Substitutions in a minibinder against an Enterobacter metallophosphoesterase

Target metallophosphoesterase sequence: MYQKIEGEHWRHVWVVSDIHGCYQWLMDELKRRHFNHAADLLISVGDIIDRGPDSVKCLQLMQEKWFYAVRGNHEQMALDALENNDFSLWSINGGNWFTEITVAQQKQAKDLL

Starting binder, 85 residues: MAAKEIELSDSKGNSLHFYPSEDTGVAAIILKSPKPEKYFEKYKDKFGLIDADDVKIEIELKDDELYFYIKEDDDNPTLFLFFLA

The predicted pose of the binder on its target:
């Protein structure tokens, strides 16, 4: 599976390494770098969830037209856990946040994954 | 997050291909271009301006493709600039 993006629509293309739930750090860095949410593109190389403090807000970035992410190992662990109803591997790798959020947030996270 | 690969392309035959880290902990970006040496010189300078304190970004021009290797670092994510135009 792959996703194709027309690059000529964007002023600048930014790339970020593993965010791992660090939503506020990312917002602060984008502000410091003068990221333009109307003209710039941000691409993540995966692993936007788990470990850090706000996996839900990081997943919510998938709804923004300026943000794209490749599926990393942590997103694959989450998908496997949801498919197989077996959370043991994901939980020991930082996925326990999923059991600590509301059912509505779980549903949204499933849709965004 | 259905995609395991993202391709970002323009009308001039340039494309960036984004791959997640596999078991090695190294993500890869590959620039394919009719003029890869031009982009090697361009991005070499741009990455010199990007502070990757705990992430090593290695550039390699190989077989007419430009590789960017991003090592995963559990402590600090890194943000850096590309553009195609």

The binder holds two stretches of target backbone. Its first strand pairs with the target's N-terminal segment, M1 to G7, while binder residues 78 to 82 pair with target V13 to S17. Binder I6, L8 and F18 cover a hydrophobic surface that includes target I5, V15, L41, I43 and V70, and the binder's N-terminus lies near target M62 and R71. All structures and binding outcomes here are computed, and none has been tested experimentally. Each variant makes substitutions in the template, the best binder so far.

Variant 1. Y19L, A27H and E72H together leave predicted binding unchanged. Binder H72 replaces a carboxylate close to target D18 and D47 and hydrogen-bonds to both, and binder H27 also bonds to target D18. Position 19 stays peripheral. Lost contacts with target R71 and V15 may offset the new bonds, and the starting design remains the template.

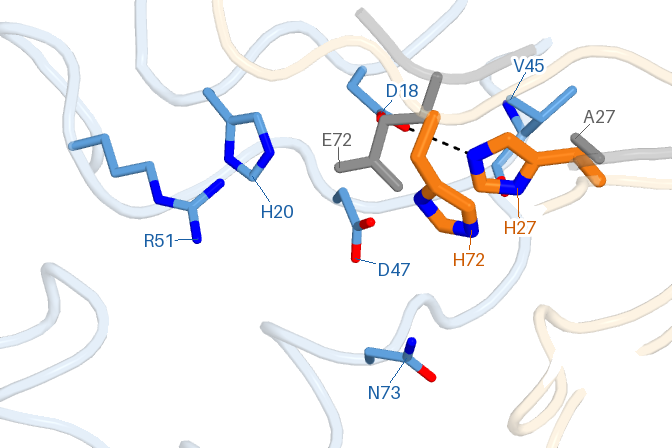
E72H and A27H near target D18, V45 and D47, with old side chains gray, new ones orange and target residues blue. Throughout, dashed lines are the polar contacts of just the one model drawn; some don't hold up in repeat predictions, and the text doesn't count them.

Variant 2. L79V is predicted to bind about as well as the template and is not kept. The shorter side chain gives up target W14 and L30, keeps V16 and E29, and rests against W25 and R33. One set of contacts seems to substitute for the other.

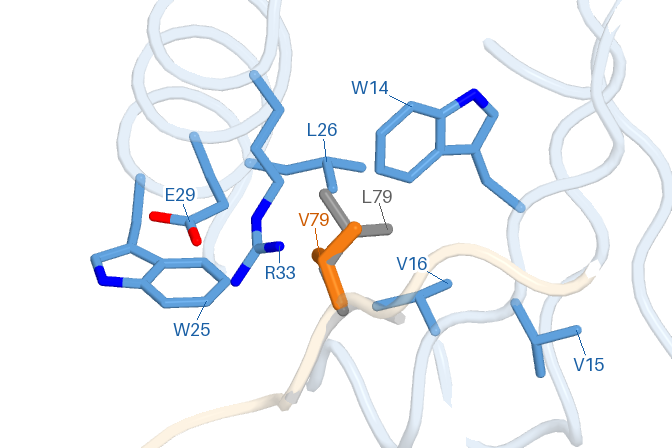
L79V among target W14, V16, W25, E29 and R33.

Variant 3. With L8V, predicted binding is improved. Valine retains target I5 and L41 but no longer reaches G7 or V13. Elsewhere, binder S21 gains a backbone hydrogen bond with target V45 and binder F83 meets target H12, although some other contacts lapse. The β-branched residue may suit the strand and let the binder settle differently. This variant becomes the template.

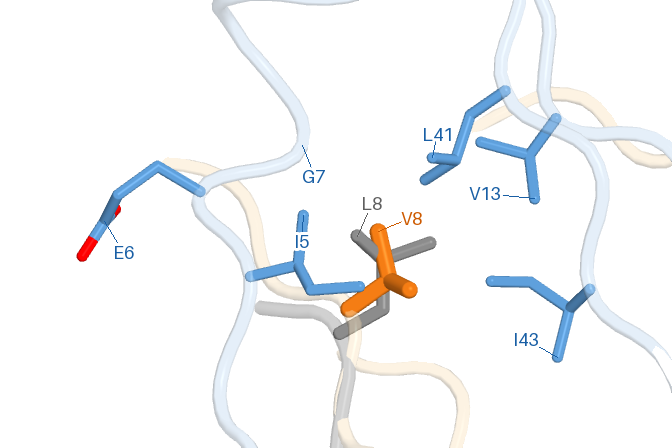
L8V beside target I5, G7, V13 and L41.

Variant 4. K4F makes no appreciable difference to predicted binding. Phenylalanine lies against target R71, where lysine placed a like charge, and the backbone bond to target M1 persists. Relieving this repulsion is apparently worth little, and the template keeps K4.

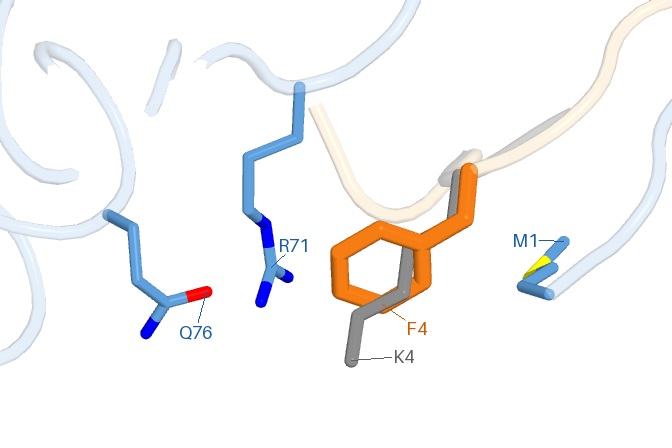
K4F with target M1, R71 and Q76.

Variant 5. For L79Y, predicted binding is unchanged. Leucine nestles among target W14, V16, E29 and L30, whereas tyrosine only grazes target V15 and V16. Binder L16 picks up target V13, but the contacts do not clearly explain why the loss is tolerated. L79 stays.

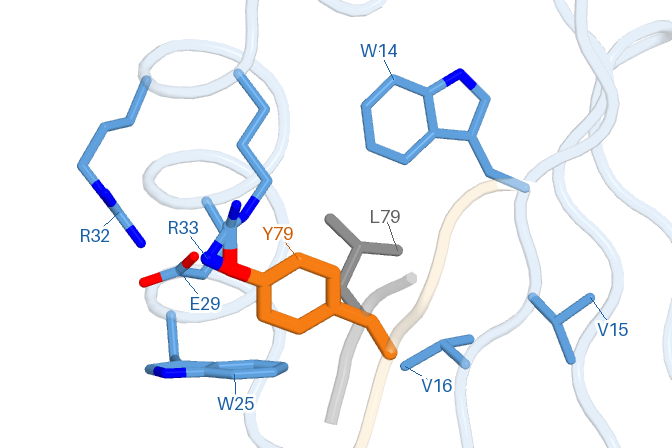
L79Y near target W14, V15, V16 and E29.

Variant 6. The combination A2F, F82N and F83D is predicted to bind better. Binder A2 touched only target M1, but F2 fills a largely hydrophobic pocket formed by target I48, L59, M62, A69, R71, E75 and L113, partly taking over from binder M1. At the other end, binder N82 loses side-chain contact with target V15 but keeps its backbone bond, and binder D83 adds hydrogen bonds to target H12 and the V13 backbone. Burial of the ring and the new polar bonds could both contribute. All three substitutions join L8V in the template.

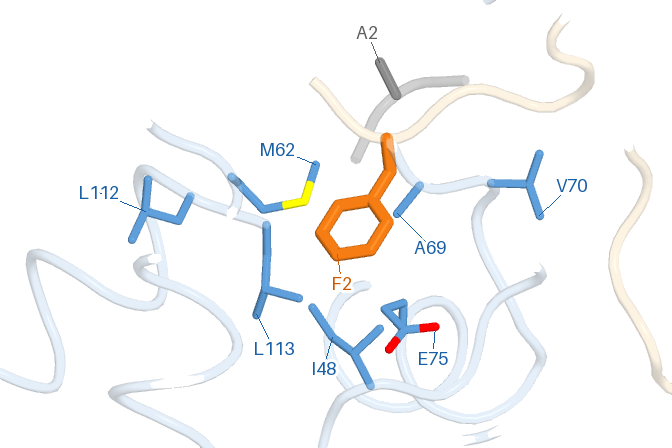
A2F among target I48, M62, A69, E75 and L113.

Variant 7. E5V, F18I and P20W reduce predicted binding and are dropped. Binder V5 preserves the strand pairing, I18 extends its contacts to target V45 and V70, and W20 leaves target V70 for G72 and N73. The salt bridge from binder E7 to target K4 and some contacts with target Q3 disappear. The loss cannot be assigned to any one substitution.

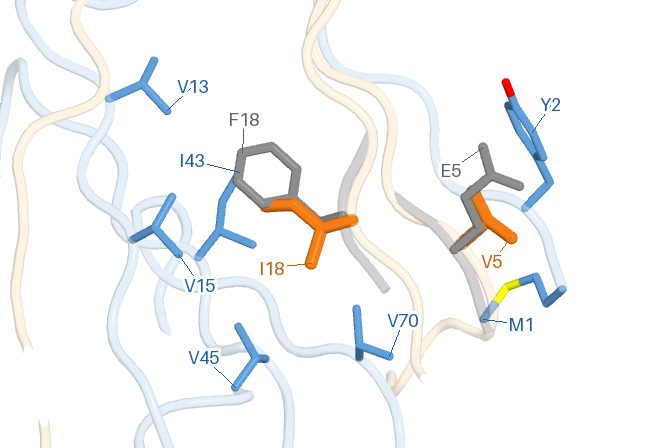
F18I and E5V with target Y2, V15, I43, V45 and V70.

Variant 8. F18L alone is predicted to bind worse, so F18 stays. Leucine touches target V15 and I43 just as phenylalanine does, but distant polar bonds to target Q3, K4 and V13 are lost. The larger, flat ring may fit this hydrophobic surface in a way that keeps the rest of the interface aligned.

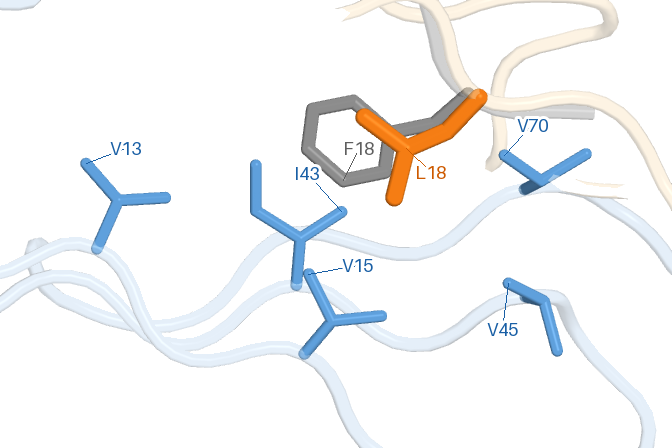
F18L beside target V15, I43 and V45.

Variant 9. With L79E, predicted binding is reduced, and the template is retained. Glutamate finds no stable partner where leucine met target W14, V16, E29 and L30. Its binder neighbors T78 and F80 also lose backbone hydrogen bonds to target S17 and V15. Since valine and a loosely placed tyrosine were tolerated on earlier templates, the likely problem is a negative charge on a nonpolar patch beside target E29.

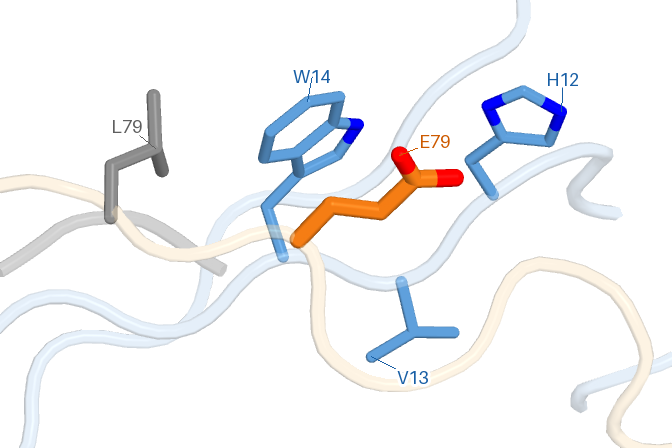
L79E near target H12, V13 and W14, with the old binder overlaid on the new pose.

Variant 10. I6T, D10H and L81F are predicted to bind far worse and are discarded. Binder T6 hydrogen-bonds to target Q3 but loses isoleucine's contacts with target I43, Y68, A69 and V70. Binder H10 shifts from target E8 to G7 and V13, and binder F81 only skims the surface where leucine lay against target H12 and W14. Lost hydrophobic packing on both strands is a plausible cause, though the effects are not separated.

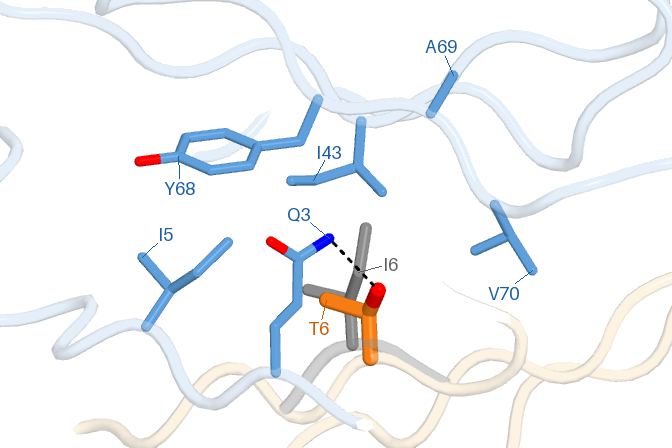
I6T with target Q3, I5, I43, Y68, A69 and V70.

Variant 11. D83K lowers predicted binding. Lysine lies along target H12 and W14 without aspartate's hydrogen bonds to target H12 and V13, and binder T78 loses its backbone pairing with target S17. A short hydrogen-bond acceptor appears to secure this end better, and D83 is kept.

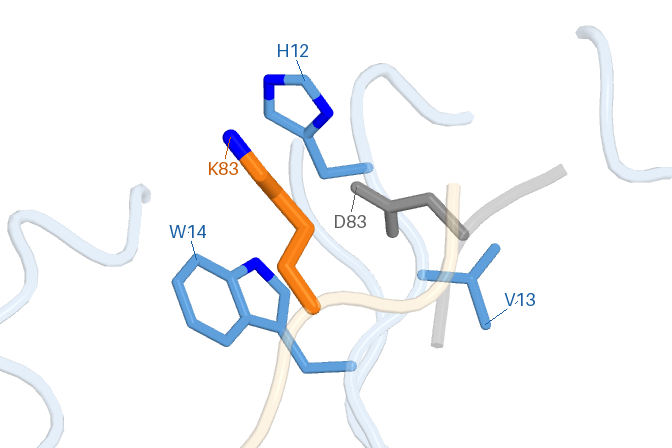
D83K beside target H12, V13 and W14, with the old binder superimposed on the new pose.

Variant 12. For S11A, Y19H and D83E, predicted binding is reduced. Binder A11 loses serine's hydrogen bonds to target E8, while position 19 remains marginal. Binder E83 still bonds to target H12 but misses the V13 backbone, perhaps because it is a methylene longer. Either polar loss could matter, and none of the three is carried forward.

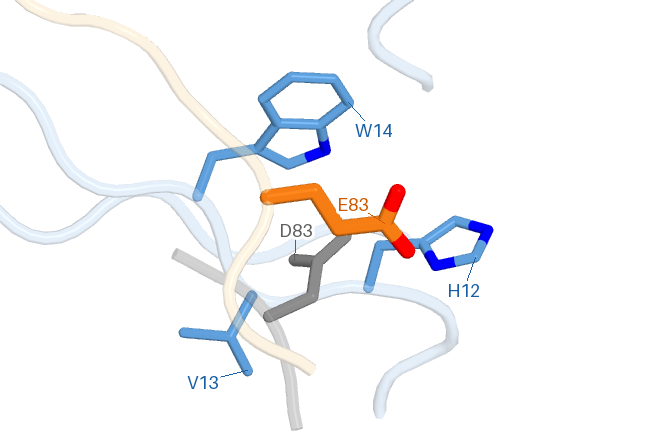
D83E with target H12, V13 and W14, the old binder laid over the new pose.

Variant 13. P20K, T78L and L81P give a binder predicted to bind worse. Binder K20 trades contact with target V70 for salt bridges to target D18 and D47, while neighboring binder S21 lets go of target V45. Binder L78 keeps the backbone bonds to target S17. Binder P81 loses target H12, and proline generally fits poorly in a strand. Any benefit from the salt bridges seems outweighed, and the template stands.

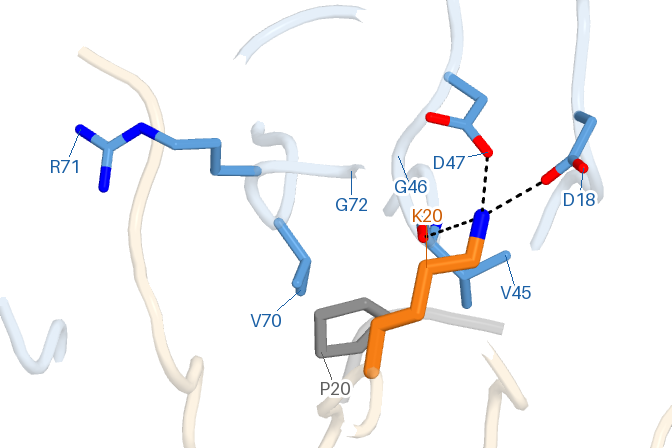
P20K near target D18, V45, D47 and V70.

Variant 14. F2Y reduces predicted binding, so F2 is retained. Tyrosine touches only target M1, abandoning the pocket around target I48, M62 and L113. The rings differ by just a hydroxyl, which is probably too costly to bury or too large to fit there.

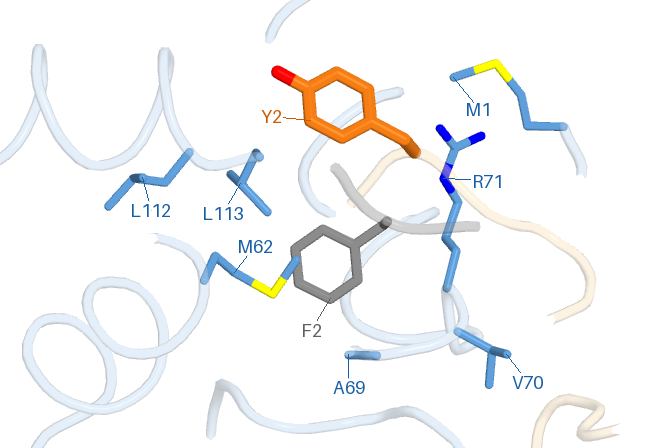
F2Y with target M1, M62, A69 and L113.

Variant 15. F80V is predicted to bind worse and is not adopted. The backbone bond to target V15 survives, but the side-chain contact with it does not, and binder L79 loses its bond to target R33. Valine is likely too short to cover this surface.

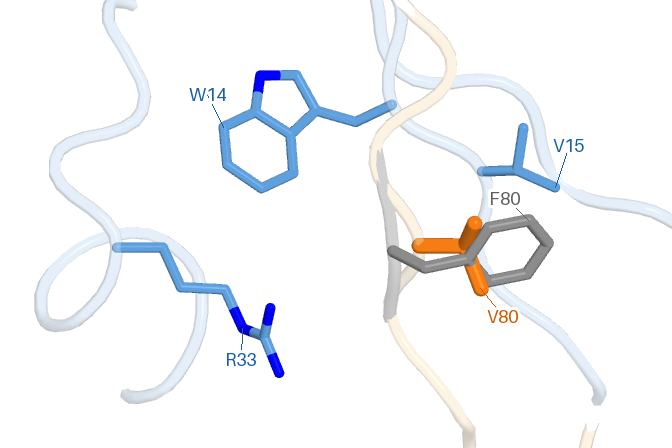
F80V beside target W14, V15 and R33.

Variant 16. With E22D, predicted binding is essentially the same. Glutamate hardly reaches target N73, whereas aspartate rests on it and bonds to its backbone but also approaches the like charge of target D47. These effects may cancel, and the template keeps E22.

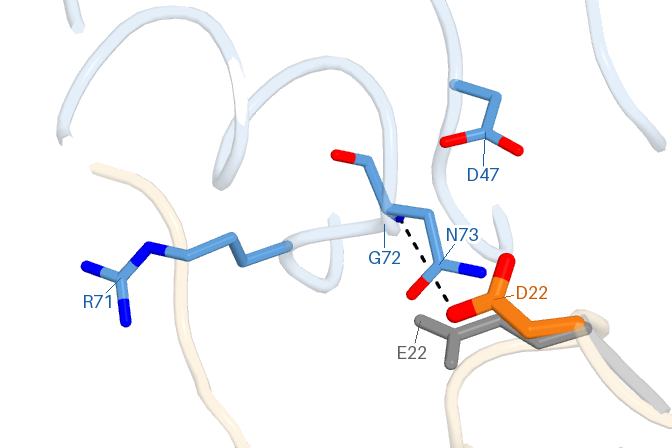
E22D near target D47 and N73.

Variant 17. P20V, I70H and P77L greatly reduce predicted binding and are set aside. Binder V20 only brushes target V70 and its surroundings, and binder H70 loses target S17. Binder L77 gains backbone bonds to target S17 but gives up proline's contacts with target I19 and W25. The link from binder S21 to target V45 also breaks. Replacing two prolines may loosen these loops, but the histidine could be responsible too.

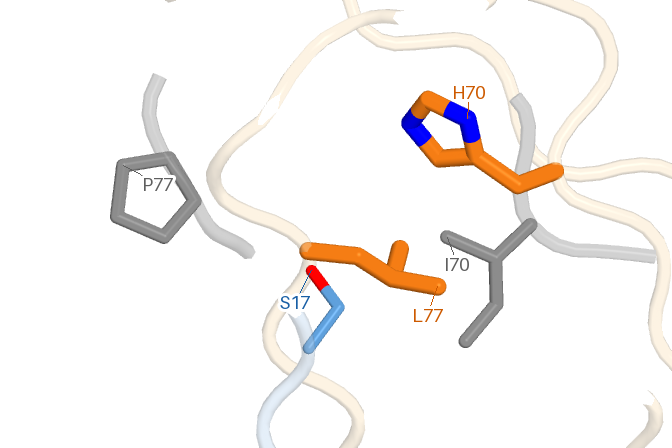
P77L and I70H around target S17, with the old binder overlaid on the new pose.

Variant 18. E7K leaves predicted binding unchanged and is not kept. Lysine loses glutamate's salt bridge to target K4 and its contacts with target Y2, while backbone pairing with target Q3 and I5 holds. That suggests the backbone does most of the work at this position.

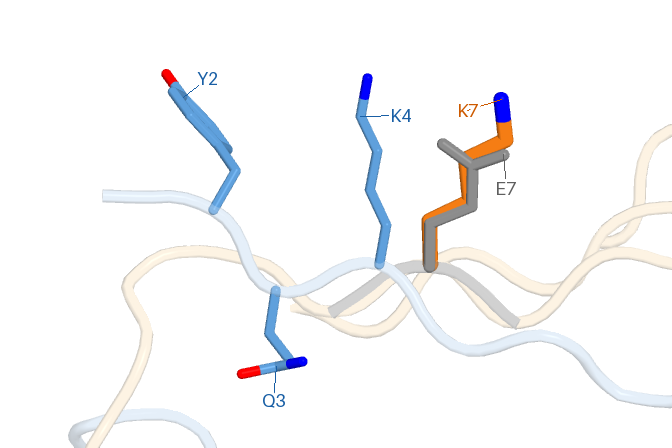
E7K with target Y2, Q3 and K4.

The best design overall is variant 6, carrying A2F, L8V, F82N and F83D. It is predicted to bind far better than the starting design, and its interface is modeled with confidence.

Final binder: MFAKEIEVSDSKGNSLHFYPSEDTGVAAIILKSPKPEKYFEKYKDKFGLIDADDVKIEIELKDDELYFYIKEDDDNPTLFLNDLA

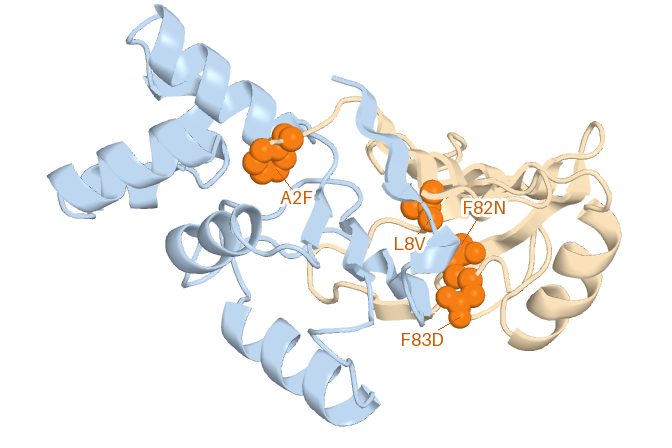
The final complex, with the target pale blue, the binder pale orange and the side chains changed from the start shown as orange spheres.

The predictions favor a binder that pairs its backbone with both target stretches, through binder residues 4 to 9 and 78 to 82, and adds well-fitted hydrophobic side chains. They favor phenylalanine at binder position 2 for the pocket around target I48 and M62, phenylalanine at 18 and 80 against target V15, and valine over leucine at 8. At 83 they favor aspartate, which bonds to target H12 and V13. Binder I6, P20, I70, P77 and L81 also look worth keeping, although that evidence comes only from combined substitutions.

The changes to avoid, on these predictions, are tyrosine at binder position 2, smaller aliphatic residues at 18 or 80, lysine at 83, and a negative charge at 79, which otherwise accepts leucine, valine or tyrosine. Adjusting the charged residues at binder positions 4, 7 and 22 does little for predicted binding.